Side chains at the edge of a plant kinase domain

A lone tyrosine sits in a loop between a leucine-rich helix and an exposed strand edge on the target, a non-specific serine/threonine protein kinase from Lamiales, possibly just one domain of it. The binder is a 63-residue minibinder. The structures are predictions, and every effect on binding described here comes from calculation rather than experiment.

Target sequence: MENKNGNMLFDSLGKLSYLENLKLQNDVFPCPPSEGKLASLPQRYKFPSKLKKLTLSDTLLDWKEMSTLGMLENLEVLKLKDNAFQGERWRPEDGGFRALKVLHIGRTELVFWDASAQHFPRLRNLFLRHCGSLQKLPPGFAEVSSLQLVDLYCTTKSAAASAREIREKKLWIQGEQGTRGNEFKLSIYPPDQ

Starting binder: MILTLALRPVDRDAGLPEVPILTPDIADFPRYFRDMRRRVERILRDPGIPPGALELVVRFSPR

Predicted structure:
Amino acid sequence: MENKNGNMLFDSLGKLSYLENLKLQNDVFPCPPSEGKLASLPQRYKFPSKLKKLTLSDTLLDWKEMSTLGMLENLEVLKLKDNAFQGERWRPEDGGFRALKVLHIGRTELVFWDASAQHFPRLRNLFLRHCGSLQKLPPGFAEVSSLQLVDLYCTTKSAAASAREIREKKLWIQGEQGTRGNEFKLSIYPPDQ
Amino acid sequence: MILTLALRPVDRDAGLPEVPILTPDIADFPRYFRDMRRRVERILRDPGIPPGALELVVRFSPR
């Protein structure tokens, strides 16, 4: 027995062949709702085929549901805001996020992000906002040649340190290969993290 | 569950208005979703609206 209203909504959303930008938001007032929230993501074919940008806010999904989002072939921008996902661990599936260029992660309880360069092959910009439990960025991001901006706002000292190590390794790799890769920018606020 | 939908401009300075699509507490969900889809597609296909200029916002609320 599934959430029939959620299925009907996504059946209709999947038919919006011109829709490129979608935001799904739970209304969390004044306390977390006990019911009436999106329980899980549907299968990938129920998403609009031309979908390029998806924003999830307060959806309270388990990180395992990210495997569905990774299958969205045209997805270029993913924004995970305000407890969009719950859990301390995220390990992406192989072969996913093939078109993803921008990843924004807001307030989350994520601690361990277990990923490699192959999980985000086209990632250009990474924004982390208020990721107050995150231990480190995936070290393999130094090997994502497309990655040109990492912007940390109010994360952790250990995550900020890991971002600096990624910058150092990217610079070393670019020098070794003789590439025109002087365009990597790292921004960290507060600056003494 | 209360479900609200709206089309919003991605760029708030683009001069495009927010268009509400759905009212809450729709008892006839299959008919409502069919009408919602047609309205959203008509707006998105408008030649005066650039591709990707609008975002569909779906809000879920408890009753």

In the starting model, the binder's third strand pairs with the target's strand edge from Asn21 to Asp27. The binder's helix lies across the target's Met8, Leu9, Ser12 and Leu16 and reaches that tyrosine, Tyr18. All substitutions are in the binder. Each variant is compared with the baseline, the best design up to that point.

What does E18D do in a binder loop?

Result: Computed binding is essentially unchanged, and the starting design remains the baseline. Neither glutamate nor the shorter aspartate makes steady contact with the target. The negative charge is also kept, so the target probably sees little difference.

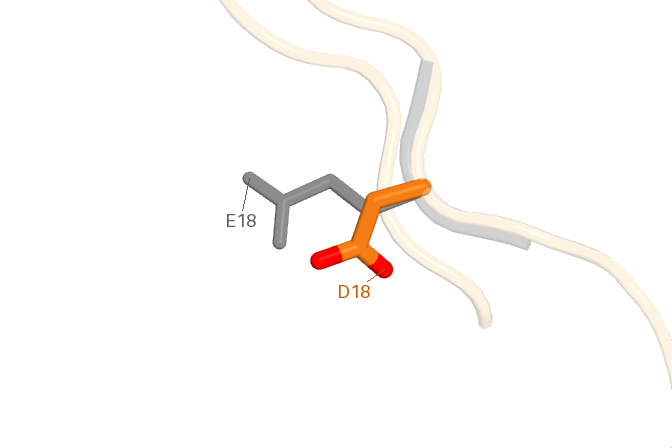
E18D has no target residue near enough to draw; in the close-ups, old side chains are gray, new ones orange and target residues blue. Only one of the repeated predictions is pictured each time, with dashes for its possible hydrogen bonds; the text counts only contacts that most of the models share.

How does E41D + V58L + F60D fare, across the helix and third strand?

Result: Computed binding goes down, and the variant is dropped. The binder's Phe60 lay against the target's Leu9 and Leu24. Aspartate gives up that packing and the backbone pairing with the target's Asp27, though a backbone hydrogen bond to Asn26 appears. The binder's Asp41 only grazes the target's Leu16, where glutamate packed, while its Leu58 gains the target's Leu9. Putting a charge in place of a ring among leucines is a plausible cost, but no substitution is isolated.

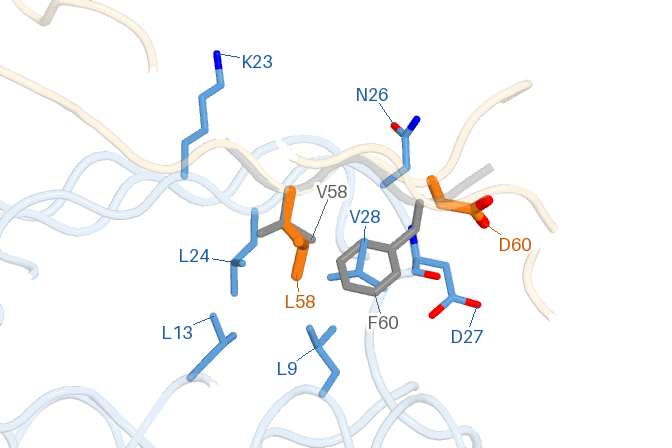
V58L and F60D with the target's Leu9, Leu13, Leu24, Asn26 and Asp27.

What follows from L56W in the third strand?

Result: The substitution is computed to be strongly unfavorable and is not kept. The binder's Leu56 rests on the target's Leu19 and Leu22, while its backbone pairs with Asn21 and Lys23. Tryptophan retains all of this and also reaches the target's Leu13, but the binder's Val10 loses the target's Asn21. The large ring probably crowds a space that suits leucine. Touching more residues need not mean a better fit.

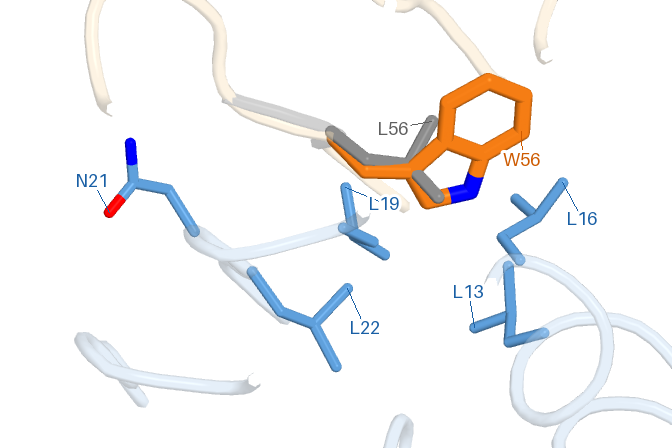
L56W with the target's Leu13, Leu16, Leu19, Asn21 and Leu22.

What happens when the helix receives I26T + F33A + R39E?

Result: Computed binding goes up, and this variant becomes the baseline. The binder's Phe33 covered the target's Met8, Leu9 and Ser12, whereas alanine makes only a backbone hydrogen bond to Ser12. However, the binder's Phe29 now reaches the target's Leu9, and its Met36 reaches Leu13. Positions 26 and 39 have no steady target contact before or after. Removing the ring may let the helix settle differently, though the gain belongs to the set as a whole.

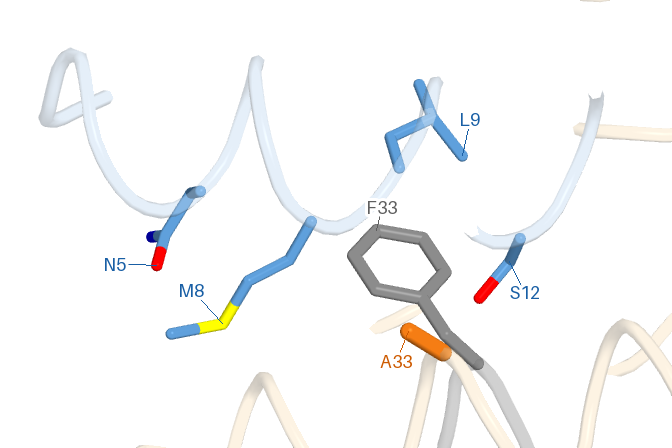
F33A with the target's Asn5, Met8, Leu9 and Ser12.

How does M1L + P30M + E55Q compare?

Result: Computed binding falls sharply, so the baseline stands. The binder's Leu1 keeps the target's Gly36 but loses the target's Met1. Its Met30 touches the target's Met8 as proline did, and its Gln55 lies along the target's Asn21, Leu22 and Lys23 as glutamate did. Elsewhere, the binder's Met36 loses the target's Leu13, and its Arg59 loses a hydrogen bond to Gln25. Removing a negative charge beside Lys23 could matter, but these modest changes do not clearly explain so large a fall.

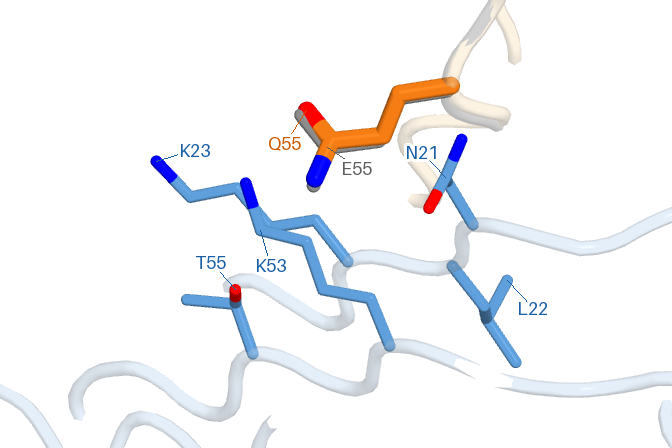
E55Q with the target's Asn21, Leu22, Lys23, Lys53 and Thr55.

What is the effect of R34G in the helix?

Result: This is computed to be favorable, and it is carried forward. Arginine only brushed the target's Ser12, and glycine has no steady contact. The binder's Phe29 trades the target's Asn5 for Ser12, its Met1 trades the target's Met1 for Val28, and its Ala33 loses the hydrogen bond to Ser12. Glycine usually destabilizes a helix, so the benefit may come from a small repositioning, or from removing positive charge in the general vicinity of the target's Lys15.

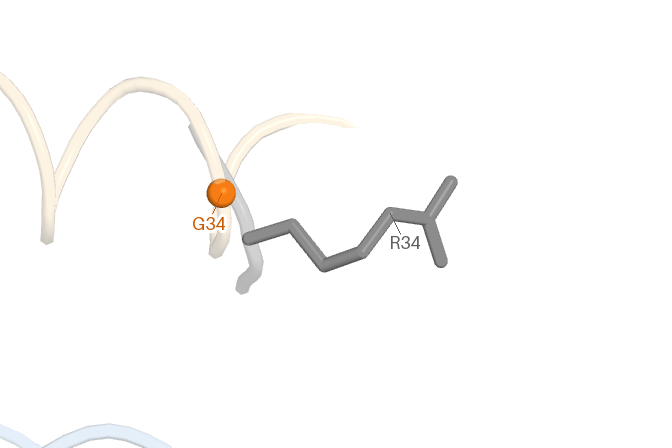
R34G, with no target residue close enough to be drawn.

Where does V40F + R45V + V58F lead?

Result: Computed binding goes far down, and the variant is discarded. The binder's positions 40 and 45 still touch the target's Leu16 and Tyr18, respectively. Its Phe58 adds the target's Leu13 to the Leu9 and Leu24 contacts of valine. Meanwhile the binder's Glu41 loses the target's Leu16, and its Leu44 loses Tyr18. The new rings may prop the helix away from the target, although their separate effects are unknown.

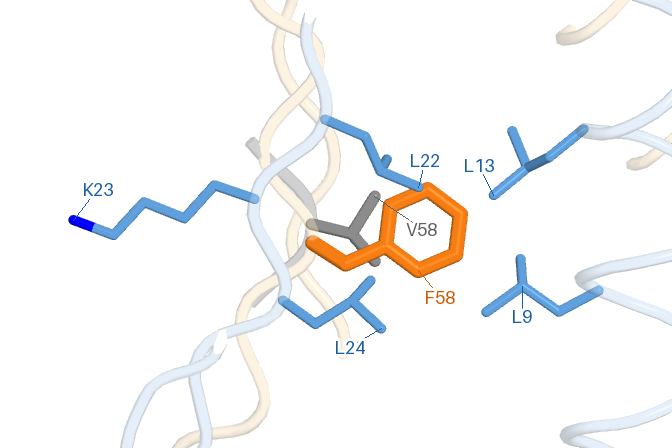
V58F with the target's Leu9, Leu13, Leu22, Lys23 and Leu24.

What does P30A do in the helix?

Result: It is computed to be unfavorable, so proline stays. Both residues touch the target's Met8, but with alanine the binder's Phe29 loses the target's Ser12, and its Arg59 no longer lies against Asp27. Proline's rigid ring may shape this early part of the helix and so position its neighbors.

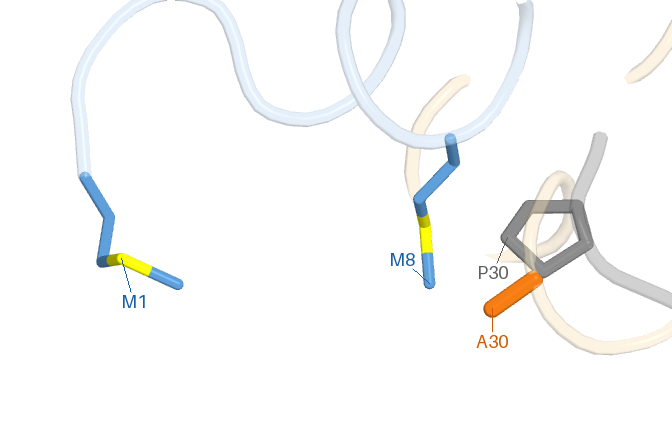
P30A with the target's Met1 and Met8.

How does R37Y + V40S + L54M turn out?

Result: Down goes computed binding, leaving the baseline in place. The binder's Tyr37 keeps the target's Lys15 and Leu16 and ends the like-charge approach to Lys15, but loses Ser12. Its Ser40 still touches the target's Leu16, though a hydroxyl is a poorer partner for leucine than valine's methyl groups. Its Met54 retains the backbone hydrogen bond to the target's Asn21. Any benefit from charge relief appears to be outweighed.

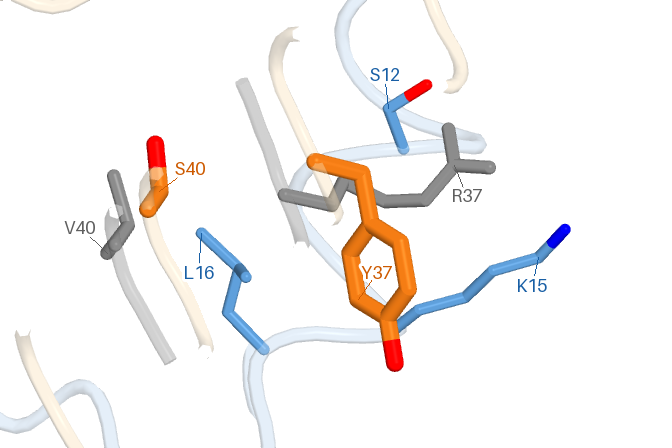
R37Y and V40S with the target's Ser12, Lys15 and Leu16.

What about L54T in the third strand?

Result: The change is computed to be highly unfavorable and is set aside. The backbone hydrogen bond to the target's Asn21 survives, and contacts shift only at the far end of the interface, so they do not explain the loss. Leucine may support the binder's own fold in a way that other side chains do not, which would also fit the preceding variant containing L54M.

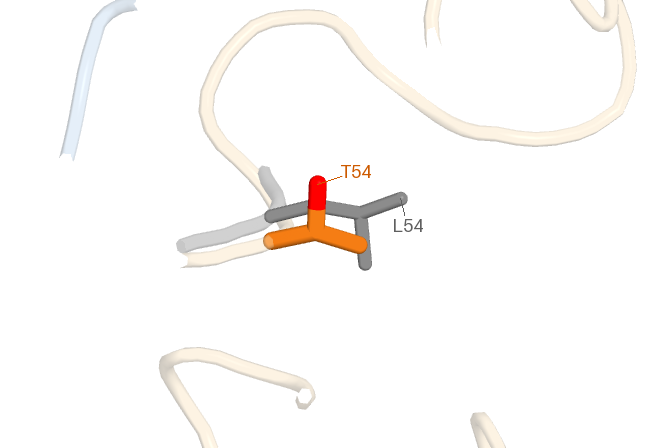
L54T, with no target residue close enough to be drawn.

What comes of E41M + L54Q + E55R?

Result: Computed binding drops steeply, and none of these is retained. The binder shifts on the target. Its Gln54 loses the backbone hydrogen bond to the target's Asn21. Its Arg55 hydrogen-bonds to Asn21 but leaves the target's Leu22 and Lys23, while its Met41 adds the target's Tyr18 to Leu16. Arginine may be poorly suited beside Lys23, but Leu54 is also replaced, so the cause is uncertain.

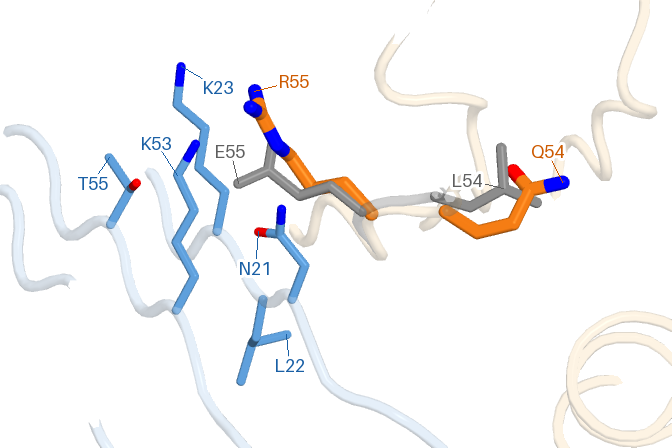
E55R and L54Q with the target's Asn21, Leu22, Lys23, Lys53 and Thr55.

What happens with T26I, which restores the starting residue?

Result: Computed binding goes up, giving a new baseline. Threonine scarcely reached the target's Gly36, whereas the longer isoleucine packs against Glu35, presumably on its nonpolar portion. Farther along the helix, the binder's Glu41 gains a hydrogen bond to the backbone of the target's Tyr18. This suggests that the earlier gain came from F33A, R39E or both, although the surrounding sequence has since changed.

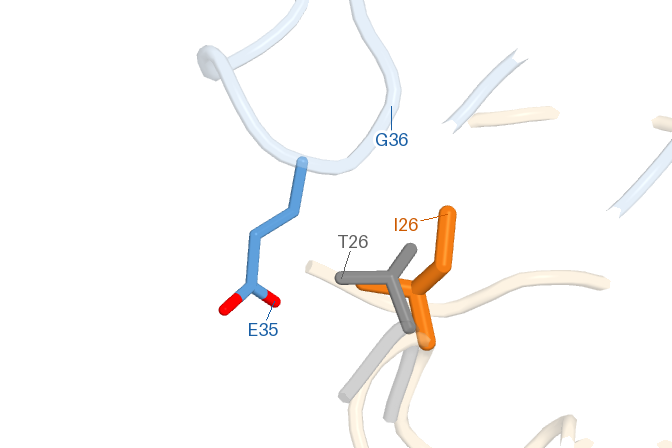
T26I with the target's Glu35 and Gly36.

How does R37N fare in the helix?

Result: Computed binding holds about level, and the baseline keeps arginine. The binder's Arg37 lies against the target's Lys15 and Leu16. Asparagine keeps Leu16, gives up Lys15 and hydrogen-bonds to the target's Ser12, including its backbone, while the binder's Met36 loses Ser12. The gains and losses seem to cancel.

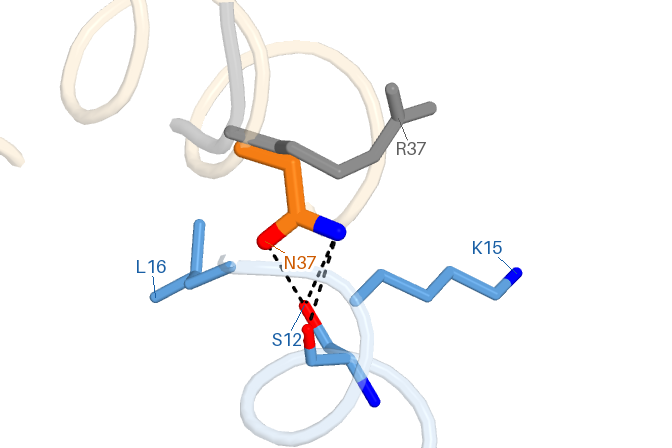
R37N with the target's Ser12, Lys15 and Leu16.

What does F60W do in the third strand?

Result: There is no clear change in computed binding, so phenylalanine is retained. The binder's Phe60 now sits against the target's Leu9, Gly36 and Leu38. Tryptophan keeps Leu9 and the strand pairing, exchanges the other packing for the target's Leu24, Gln25 and Asn26, and hydrogen-bonds to the Gly36 backbone. This site apparently has room for either ring.

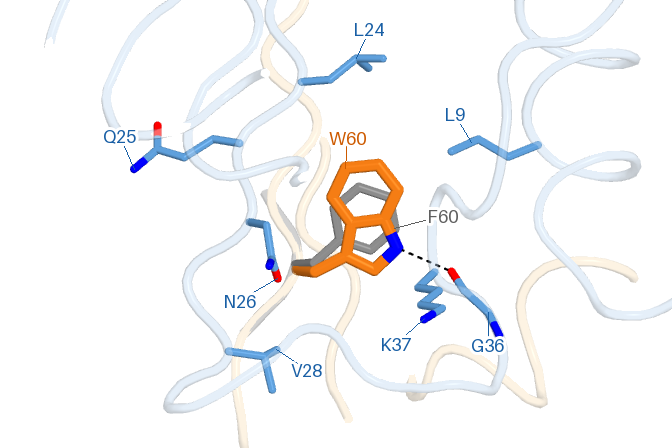
F60W with the target's Leu9, Leu24, Gln25, Asn26 and Gly36.

How does M1L + V58F + S61D compare?

Result: The combination is computed to be very unfavorable and is not adopted. The binder's Leu1 keeps the target's Pro33 but loses Val28 and Gly36. Its Asp61 puts a negative charge near the target's Asp27, which serine hardly touched. Its Phe58 extends beyond the target's Leu24 to Leu9, Leu13 and Leu22, while its Phe60 loses Leu9. Crowding, repulsion and lost packing could all contribute. V58F and M1L each appeared in an earlier steep decline, but neither was tried alone.

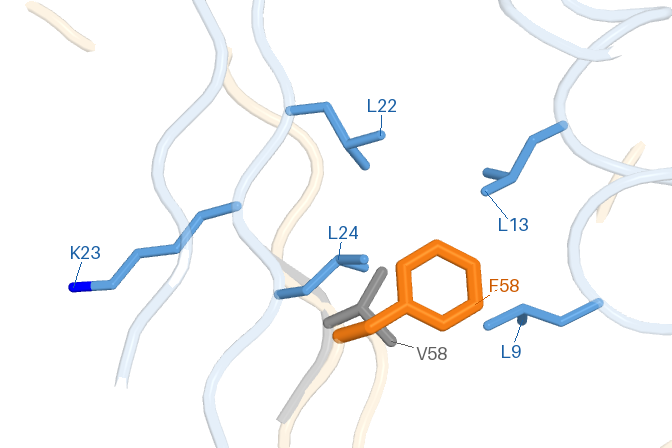
V58F with the target's Leu9, Leu13, Leu22, Lys23 and Leu24.

The best design overall is the baseline reached with T26I. It differs from the start by F33A + R34G + R39E, its computed binding is far higher, and its interface is predicted with confidence.

Final binder: MILTLALRPVDRDAGLPEVPILTPDIADFPRYAGDMRREVERILRDPGIPPGALELVVRFSPR

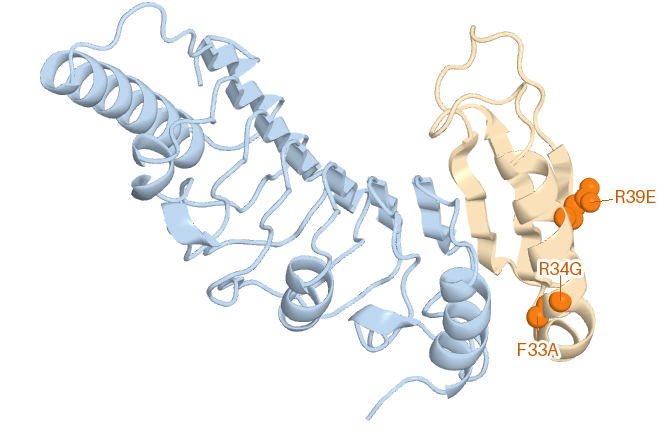
The final complex, with the target pale blue, the binder pale orange and side chains that differ from the start as orange spheres.

The predictions favor a binder strand that pairs with the target's Asn21, Lys23, Gln25 and Asp27 and turns well-fitted nonpolar side chains toward its leucines. That means leucine at binder position 56, valine at 58 and phenylalanine or tryptophan at 60, with Leu54 probably giving structural support. The binder's Glu55 lies beside the target's Lys23, and its Arg59 forms a salt bridge with Asp27.

On the binder's helix, they favor Ile26 against the target's Glu35, Pro30 against Met8, and small residues at 33 and 34, with Ala33 supported only in combination with Glu39. Position 37 accepts arginine or asparagine. The binder's Val40, Glu41, Leu44 and Arg45 cover the target from Leu16 to Leu19, including Tyr18.

The clearest things to avoid, by these predictions, are tryptophan at binder position 56, threonine at 54 and alanine at 30. Combined variants also caution against phenylalanine at 58, acids at 60 or 61, and loss of the negative charge at 55.